Researcher: A tyrosine on one strand of the target offers a binder both a hydrogen bond and an aromatic face. The target is tRNA (guanine-N(7)-)-methyltransferase from Deferribacterales.

Its sequence is: MEKEIIRLNIHFEEGFYTFSDQIKSQMRPLTEYTLGNFFTDDKPLNVEIGIGNGEFLCHIAEKRPDEHFIGFEVFRKIFRKAISKVQKKNLSNVKLIQYDASFFVPLLANNTVSNFYVNFPDPWPKKKHNKRRLLKPEFLKIISDKLIPGGKLFIATDHDDYAEEILINLKAVSELKPEFENYFVNELIDYYPTKYYRKFAIKNKVYFFKMVKL

The starting 64-residue minibinder is: MTVMEQLVEFLKSQKDGDPIIKAYLVLNLPPIIEDFKQENPGKSDDEIVELIKKLFKETLEAAK

Predicted starting complex, target first:
């Protein structure tokens, strides 16, 4: 049964959190305020930022039923498709949040996330829009704080200029070290959940970064 | 403690509350506090905190 808290613009289905349009007073992350763990057990926590229709998130959650998965997506119509996919697959280890992850992730407890996945973040290709890019040094440092030691950050992009910026920004975060000597590879076997994703990646040059928390 | 700090500590103390709802409430504290101050001119910060705590208790209960 759906629940709605009208005064606070909250629409809730079990495990699916639809917060209306983001409240505009949030100018920066509230990193000094963490609310502790979102889960009371010690199961690994995995976070995907920008889940789209949920195909990647559902694939990895199906393979790892003893782990927790949280997915963020801001676009309502696409978010509703991800909800449908989770429901059709009967995945009890997945929670979906319609909210800007850059404001929400700082509230996670430090040293709690096993893996972050950031697949094809918006590159904002016009120079005047580059400040909208997610993977800035400050946010990458926040991600490193939330990762457990040995935890991993996976980034995929097919935008050359953004990939170069991501490389520079990753080098600025000393707590993260690359799995690959040159930080990225152009093919990562078994990363994508379907043949369609693999075929798409072959057609487009894709940069796969894999970083490890020290 | 500031109004914001008091309300964050209150939300942390609500151990039965849904942590994702609590995170949303923390993220929206500034506009919530502003709204309550505008609706309740002349109330002290402590009075505003108690009004917002009531809203938060009701919100967390409704989400159960």
């Amino acid at each position: 049964m759906e629940k709605e808290i009208i005064r606070l613009n909250i629409h809730f289905e079990e495990g699916f959190y639809t917060f209306s349009d983001q409240i505009k007073s949030q100018m920066r992350p509230l990193t000094e305020y963490t609310l502790g763990n979102f889960f009371t057990d010690d199961k690994p926590l995995n976070v995907e930022i920008g889940i789209g229709n949920g195909e990647f998130l559902c694939h990895i959650a199906e393979k790892r039923p003893d782990e927790h998965f949280i997915g963020f997506e801001v676009f309502r119509k696409i978010f509703r498709k991800a909800i449908s996919k989770v429901q059709k697959k009967n995945l009890s280890n997945v929670k979906l949040i319609q909210y800007d992850a850059s404001f929400f992730v700082p509230l996670l407890a430090n040293n709690t996330v096993s893996n972050f996945y950031v697949n094809f973040p918006d590159p904002w290709p016009k120079k005047k829009h580059n400040k909208r890019r997610l993977l800035k040094p400050e946010f990458l440092k926040i991600i490193s704080d939330k990762l457990i030691p040995g935890g991993k950050l996976f980034i995929a992009t097919d935008h050359d200029d953004y990939a170069e910026e991501i490389l520079i920004n990753l080098k600025a975060v000393s707590e993260l070290k690359p799995e690959f000597e040159n930080y990225f590879v152009n093919e990562l076997i078994d990363y994508y959940p379907t043949k369609y994703y693999r075929k798409f990646a072959i057609k487009n040059k894709v940069y796969f970064f894999k970083m490890v928390k020290l | 403690m500031t109004v914001m700090e008091q309300l964050v500590e209150f939300l942390k103390s609500q151990k039965d509350g849904d942590p994702i709802i609590k995170a949303y409430l923390v993220l929206n504290l500034p506009p919530i506090i502003e709204d309550f101050k505008q609706e309740n001119p002349g109330k002290s910060d402590d009075e505003i905190v108690e009004l917002i705590k009531k809203l938060f208790k009701e919100t967390l209960e409704a989400a159960k």

How do they meet?

Modeller: All structures and outcomes here are computed predictions, unconfirmed by experiment. That tyrosine, Tyr17, hydrogen-bonds to binder Asp18. The binder's second helix lies along a hydrophobic target surface that includes Phe19, Phe38, Phe104 and Leu107, while its first and third helices add further contacts.

Researcher: What does A23K/P31D do in the second helix?

Modeller: The model makes this variant far less likely to bind than the start, which remains our baseline. Binder Ala23 rests against target Phe104. Lysine reaches Phe38 and Leu107 too, while the new aspartate pairs with target Arg28. Both add hydrogen bonds, but burying lysine's charge may cost more than they return.

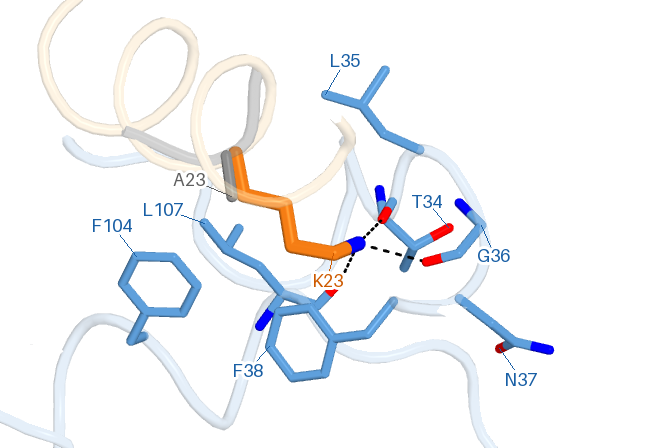
A23K near target Phe38, Phe104 and Leu107, with the old side chain gray, the new orange and target residues blue. Each close-up shows one of several predicted models, with close polar atoms joined by dashes; the discussion ignores those that don't recur across predictions.

Researcher: And N28K, on the same helix?

Modeller: Binding is predicted to be more likely, so this becomes the baseline. The asparagine touched target Ile23, whereas lysine forms a salt bridge with target Asp21. Matching that loop's negative charge plausibly explains the gain.

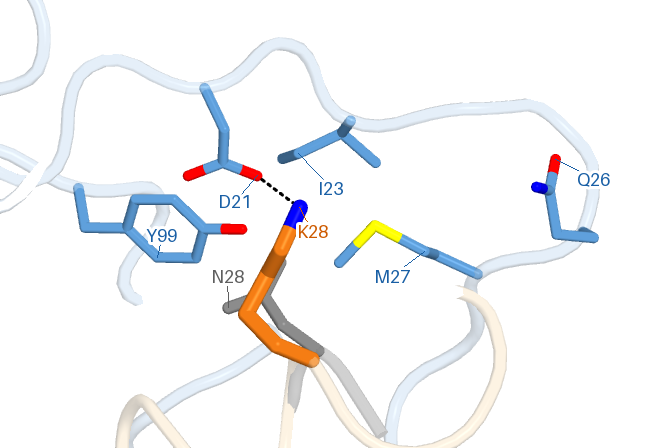
N28K beside target Asp21 and Ile23.

Researcher: What about A23L/K28F?

Modeller: That is far less likely to bind, by the model. Both side chains gain hydrophobic contacts, but the salt bridge to target Asp21 disappears, as does binder Tyr24's hydrogen bond to it. Leucine may also crowd the space alanine fits.

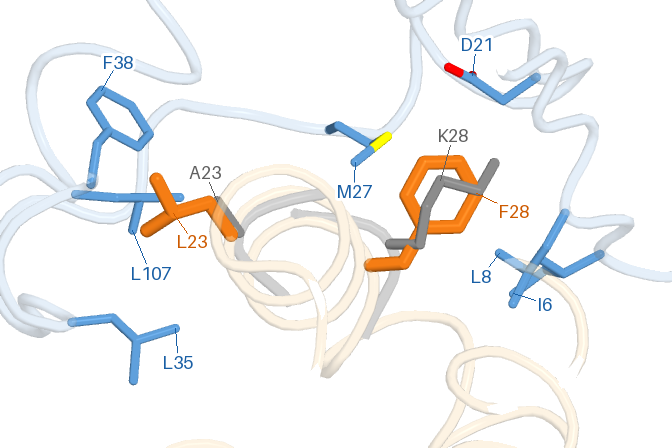
A23L/K28F with target Asp21, Met27, Leu35 and Phe38.

Researcher: How does Y24I/I32M fare?

Modeller: It is more likely to bind in the model, and both substitutions carry forward. Isoleucine gives up tyrosine's hydrogen bonds and nestles against target Ile10, Tyr17 and Phe19. Binder Lys28 trades its salt bridge for a hydrogen bond to target Leu8's backbone. Binder position 32 only grazes Leu8 either way, and neither substitution can claim the credit alone.

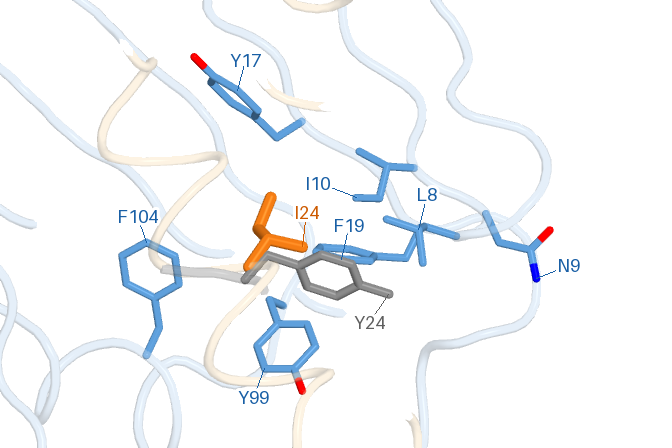
Y24I among target Ile10, Tyr17 and Phe19.

Researcher: What of M4K/T59I, in the first and third helices?

Modeller: Predicted binding becomes far less likely. Lysine largely loses methionine's packing against target Tyr33, and isoleucine keeps threonine's contact with target Ile5 but drops Leu8. Either loss could matter.

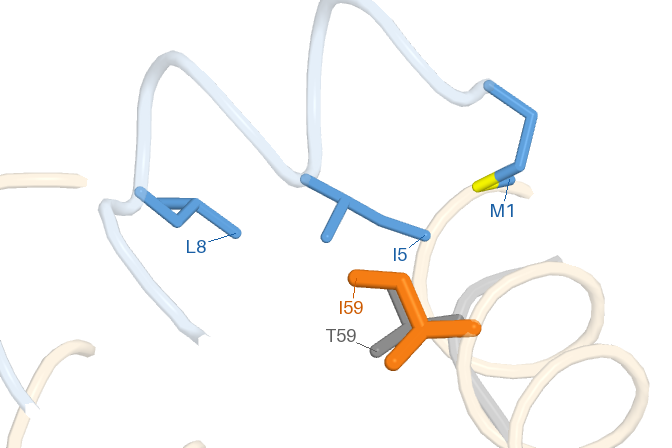
T59I near target Ile5 and Leu8.

Researcher: And K12L/A63V, on those same helices?

Modeller: The model rates it less likely to bind. Leucine touches target Leu35 as lysine did. Valine exchanges alanine's contact with target Phe12 for Ile5 and a backbone hydrogen bond to Lys3. These contacts don't clearly explain the decline.

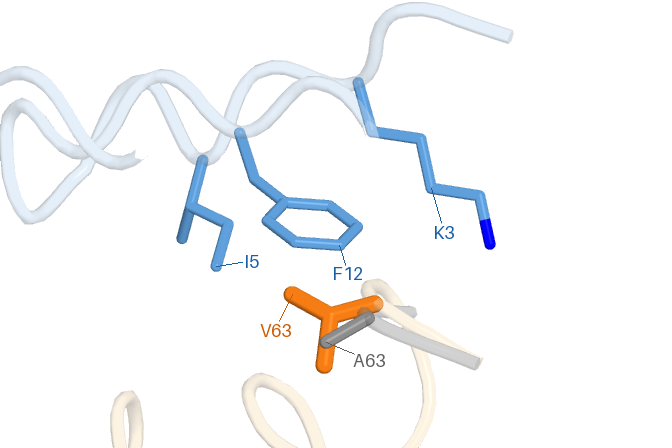
A63V with target Lys3, Ile5 and Phe12.

Researcher: What happens with M4K/K12M?

Modeller: This variant is far less likely to bind, by the model. Binder position 4 shifts from target Tyr33 to Leu30, and position 12 loosens its hold on target Leu35. Both M4K variants fare badly, which casts suspicion on that lysine without isolating it.

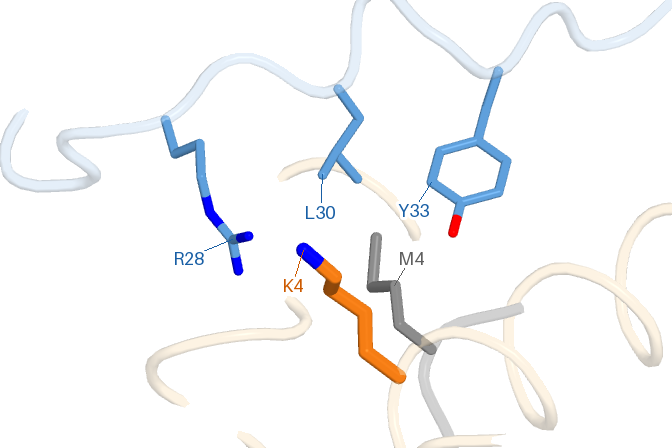
M4K near target Arg28, Leu30 and Tyr33.

Researcher: How about D18N/F36L?

Modeller: The predicted chance of binding is about the same, so the baseline stays. In the binder's loop, asparagine preserves the hydrogen bond to target Tyr17, suggesting that charge is unnecessary there. Leucine loses phenylalanine's contact with target Arg7, while binder Lys28 regains its salt bridge.

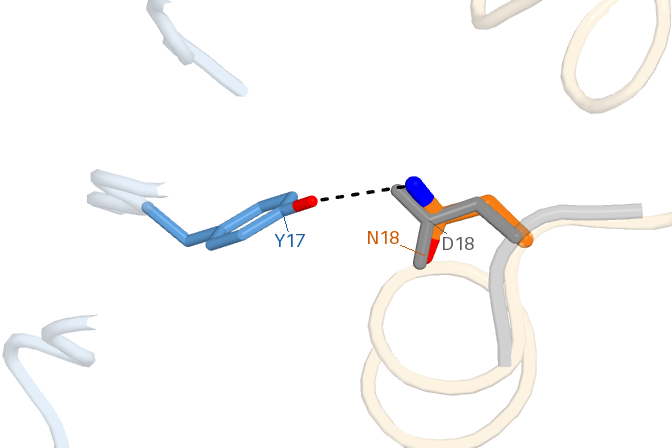
D18N beside target Tyr17.

Researcher: And F36S/K64R?

Modeller: It is about as likely to bind as the baseline, by the model, and is not kept. Serine gives up the packing against target Arg7, and the binder's terminal residue loses its backbone hydrogen bond to target Lys3. Both contacts appear dispensable.

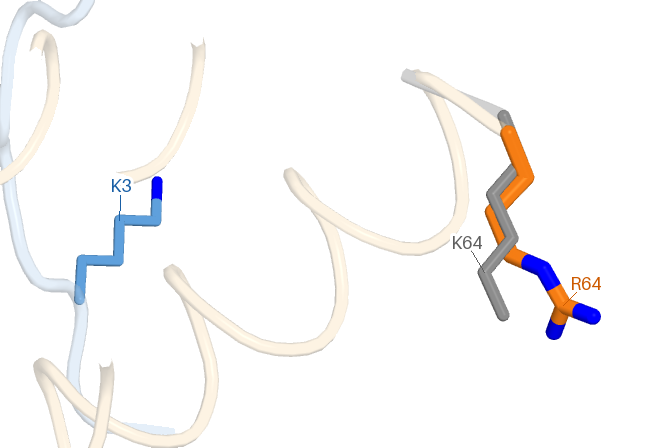
K64R near target Lys3.

Researcher: What does V26W do?

Modeller: It makes binding far less likely in the model. Valine, on the second helix, sits against target Leu35 and Leu107. Tryptophan exchanges Leu35 for Arg28, and binder Met4, Lys12 and Pro30 all lose contacts. The large ring probably disrupts the surrounding fit.

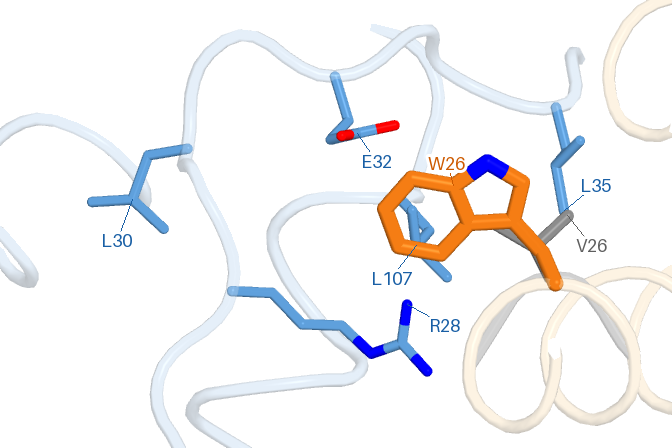
V26W among target Arg28, Leu35 and Leu107.

Researcher: What about K12I/K22D?

Modeller: The prediction is that it is less likely to bind. Isoleucine maintains the contact with target Leu35, which binder position 22 only brushes before and after. Binder Ile24 shifts from target Tyr17 to Phe104, but the cause of the decline is unclear.

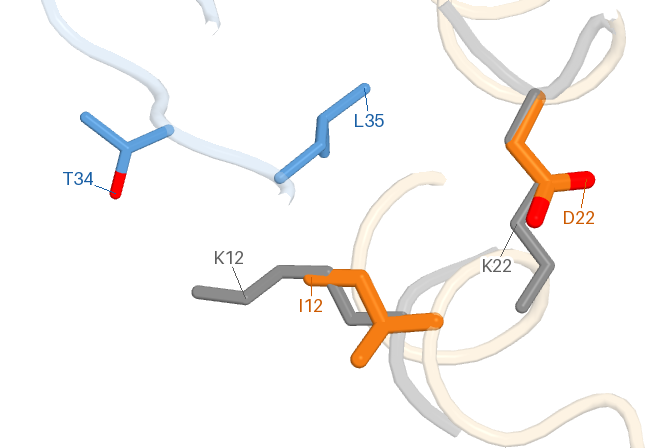
K12I/K22D beside target Thr34 and Leu35.

Researcher: And M4E/L27I?

Modeller: By the model it is more likely to bind, and it becomes the baseline. Glutamate keeps the packing against target Tyr33 and adds a hydrogen bond, despite the like charge of target Glu32 nearby. Isoleucine retains leucine's hydrophobic partners and also reaches target Phe19. Either substitution could supply the gain.

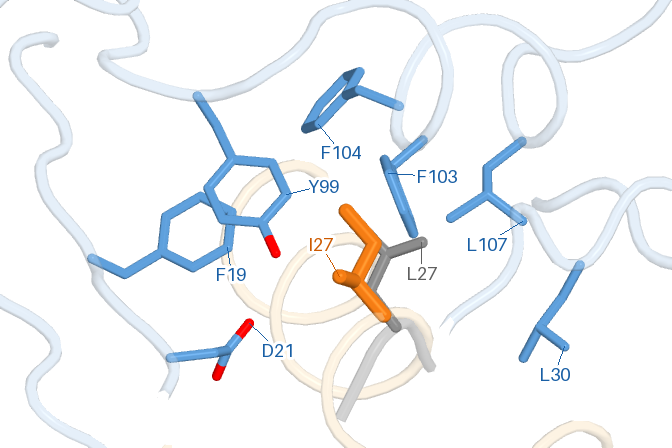
L27I among target Phe19, Tyr99, Phe103, Phe104 and Leu107.

Researcher: How does V26W/F36H compare?

Modeller: Binding is far less likely, according to the model. Tryptophan again leaves target Leu35, now meeting Tyr33 while binder Glu4 and Glu5 lose it. Histidine scarcely reaches target Arg7. Given its effect alone, tryptophan is the likelier cause.

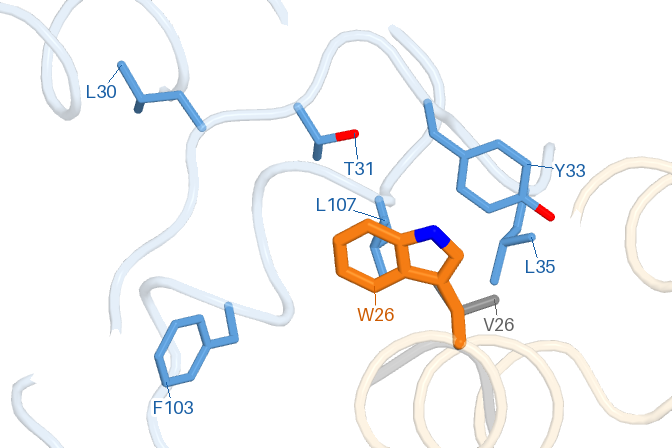
V26W near target Tyr33, Leu35 and Leu107.

Researcher: What of L25F/L55A?

Modeller: The model finds it far less likely to bind. Phenylalanine on the second helix gains packing against target Leu8, while alanine on the third loses it. Binder Ile27, Lys28 and Pro31 also shed contacts, so the helices may sit differently.

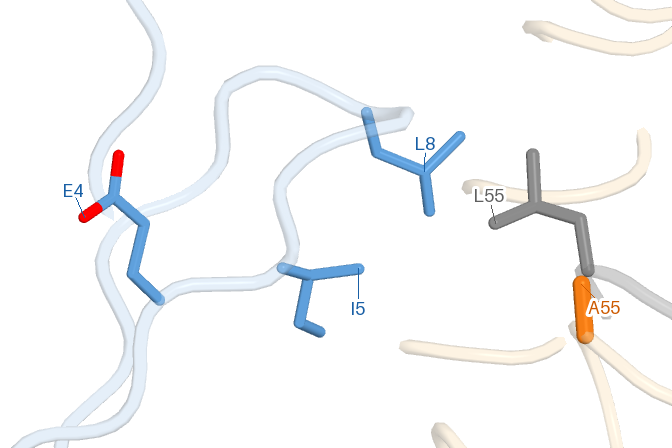
L55A near target Ile5 and Leu8.

Researcher: And V26L/E39K?

Modeller: Its predicted chance of binding falls sharply. Leucine keeps valine's partners, but binder Glu4 and Glu5 lose packing against target Tyr33. Lysine breaks glutamate's salt bridge with target Arg7. Extra bulk, charge reversal or both could be responsible.

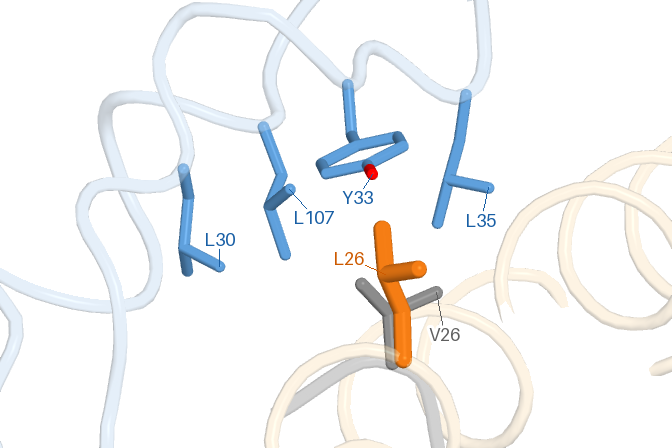
V26L with target Tyr33, Leu35 and Leu107.

Researcher: What happens with E4M/I24Y/L29A?

Modeller: It is more likely to bind, by the model, and all three carry forward. Methionine rests on target Tyr33 without placing a negative charge near Glu32. Tyrosine recovers its hydrogen bonds to target Asp21 and the Leu8 backbone. Binder position 29 has no lasting target contact either way. Two substitutions undo parts of earlier gains, so their value may depend on the accompanying changes.

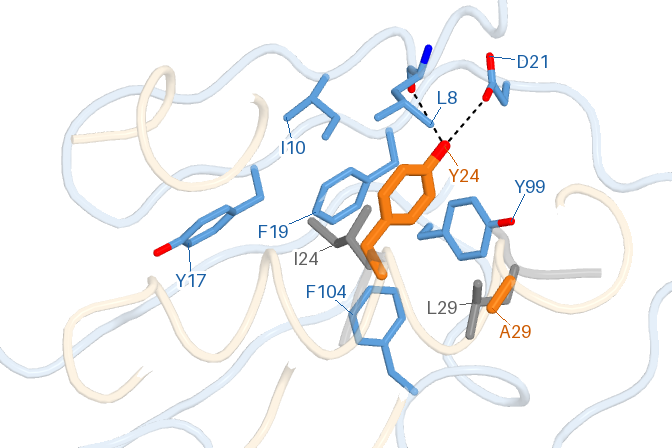
I24Y/L29A with target Leu8, Phe19, Asp21 and Tyr99.

Researcher: How about M4F/I21F?

Modeller: Modelled binding becomes less likely. Binder Phe4 adds target Leu30, but binder Val8 loses target Tyr33. Binder position 21 exchanges target Phe19 for Phe12, which binder Ala63 no longer touches. The rings may displace their neighbors.

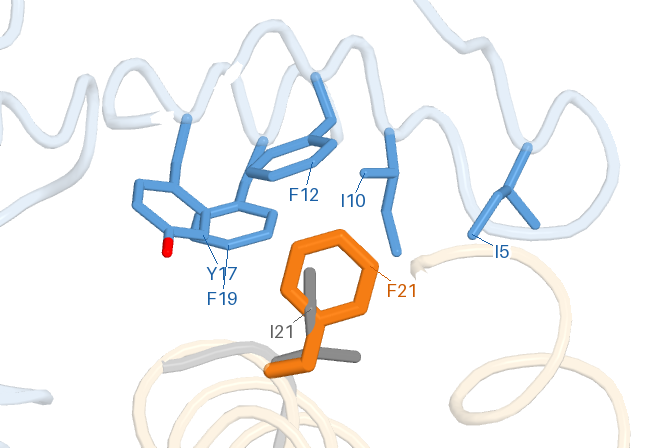
I21F among target Ile10, Phe12, Tyr17 and Phe19.

Researcher: And K28Q/D35E?

Modeller: The model leaves the likelihood of binding essentially unchanged, and the baseline stands. Glutamine replaces the salt bridge to target Asp21 with a hydrogen bond to Tyr99, perhaps an even trade. Glutamate preserves aspartate's salt bridge with target Lys24.

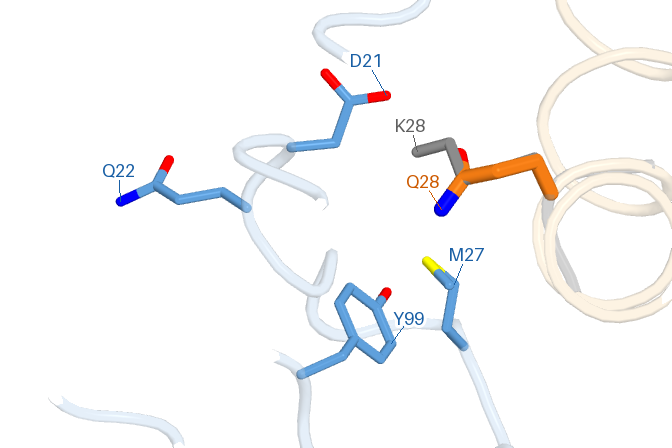
K28Q near target Asp21 and Tyr99.

Researcher: Which design ranks highest overall?

Modeller: The one carrying L27I/N28K/L29A/I32M relative to the start. It is far more likely to bind than the start, by the model, and its interface is confidently predicted.

Its sequence is: MTVMEQLVEFLKSQKDGDPIIKAYLVIKAPPMIEDFKQENPGKSDDEIVELIKKLFKETLEAAK

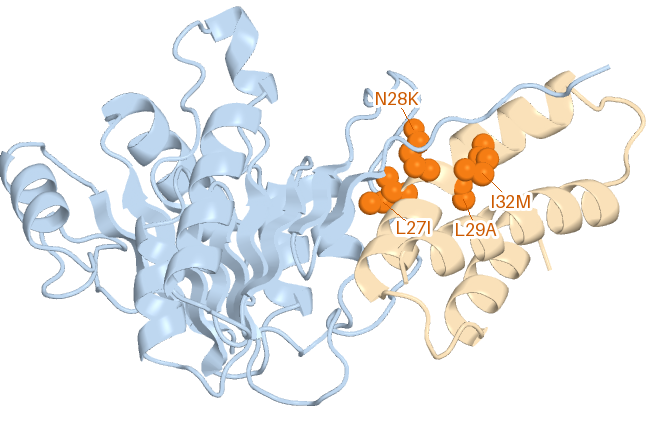
The final complex, with the target pale blue, the binder pale orange and side chains that differ from the start as orange spheres.

Researcher: What does this target want from a binder?

Modeller: The predictions favor a closely fitting hydrophobic second helix. Binder Ile20 and Ile21 cover the target's strands around Tyr17 and Phe19, while Ala23, Val26 and Ile27 meet the target patch around Phe104 and Leu107. Binder position 24 accepts tyrosine or isoleucine, with tyrosine in the best design.

Around that core, they favor methionine at binder position 4 against target Tyr33, a hydrogen-bonding side chain at 18, and lysine or glutamine at 28. The best design also pairs an acidic residue at 35 with target Lys24.

The clearest thing to avoid is tryptophan at binder position 26. Paired substitutions also argue, less directly, against enlarging Ala23, placing lysine at 4 or phenylalanine at 21, 25 or 28, making Lys12 hydrophobic, trimming Leu55 and reversing Glu39's charge. Larger side chains often touch more of this target without improving predicted binding.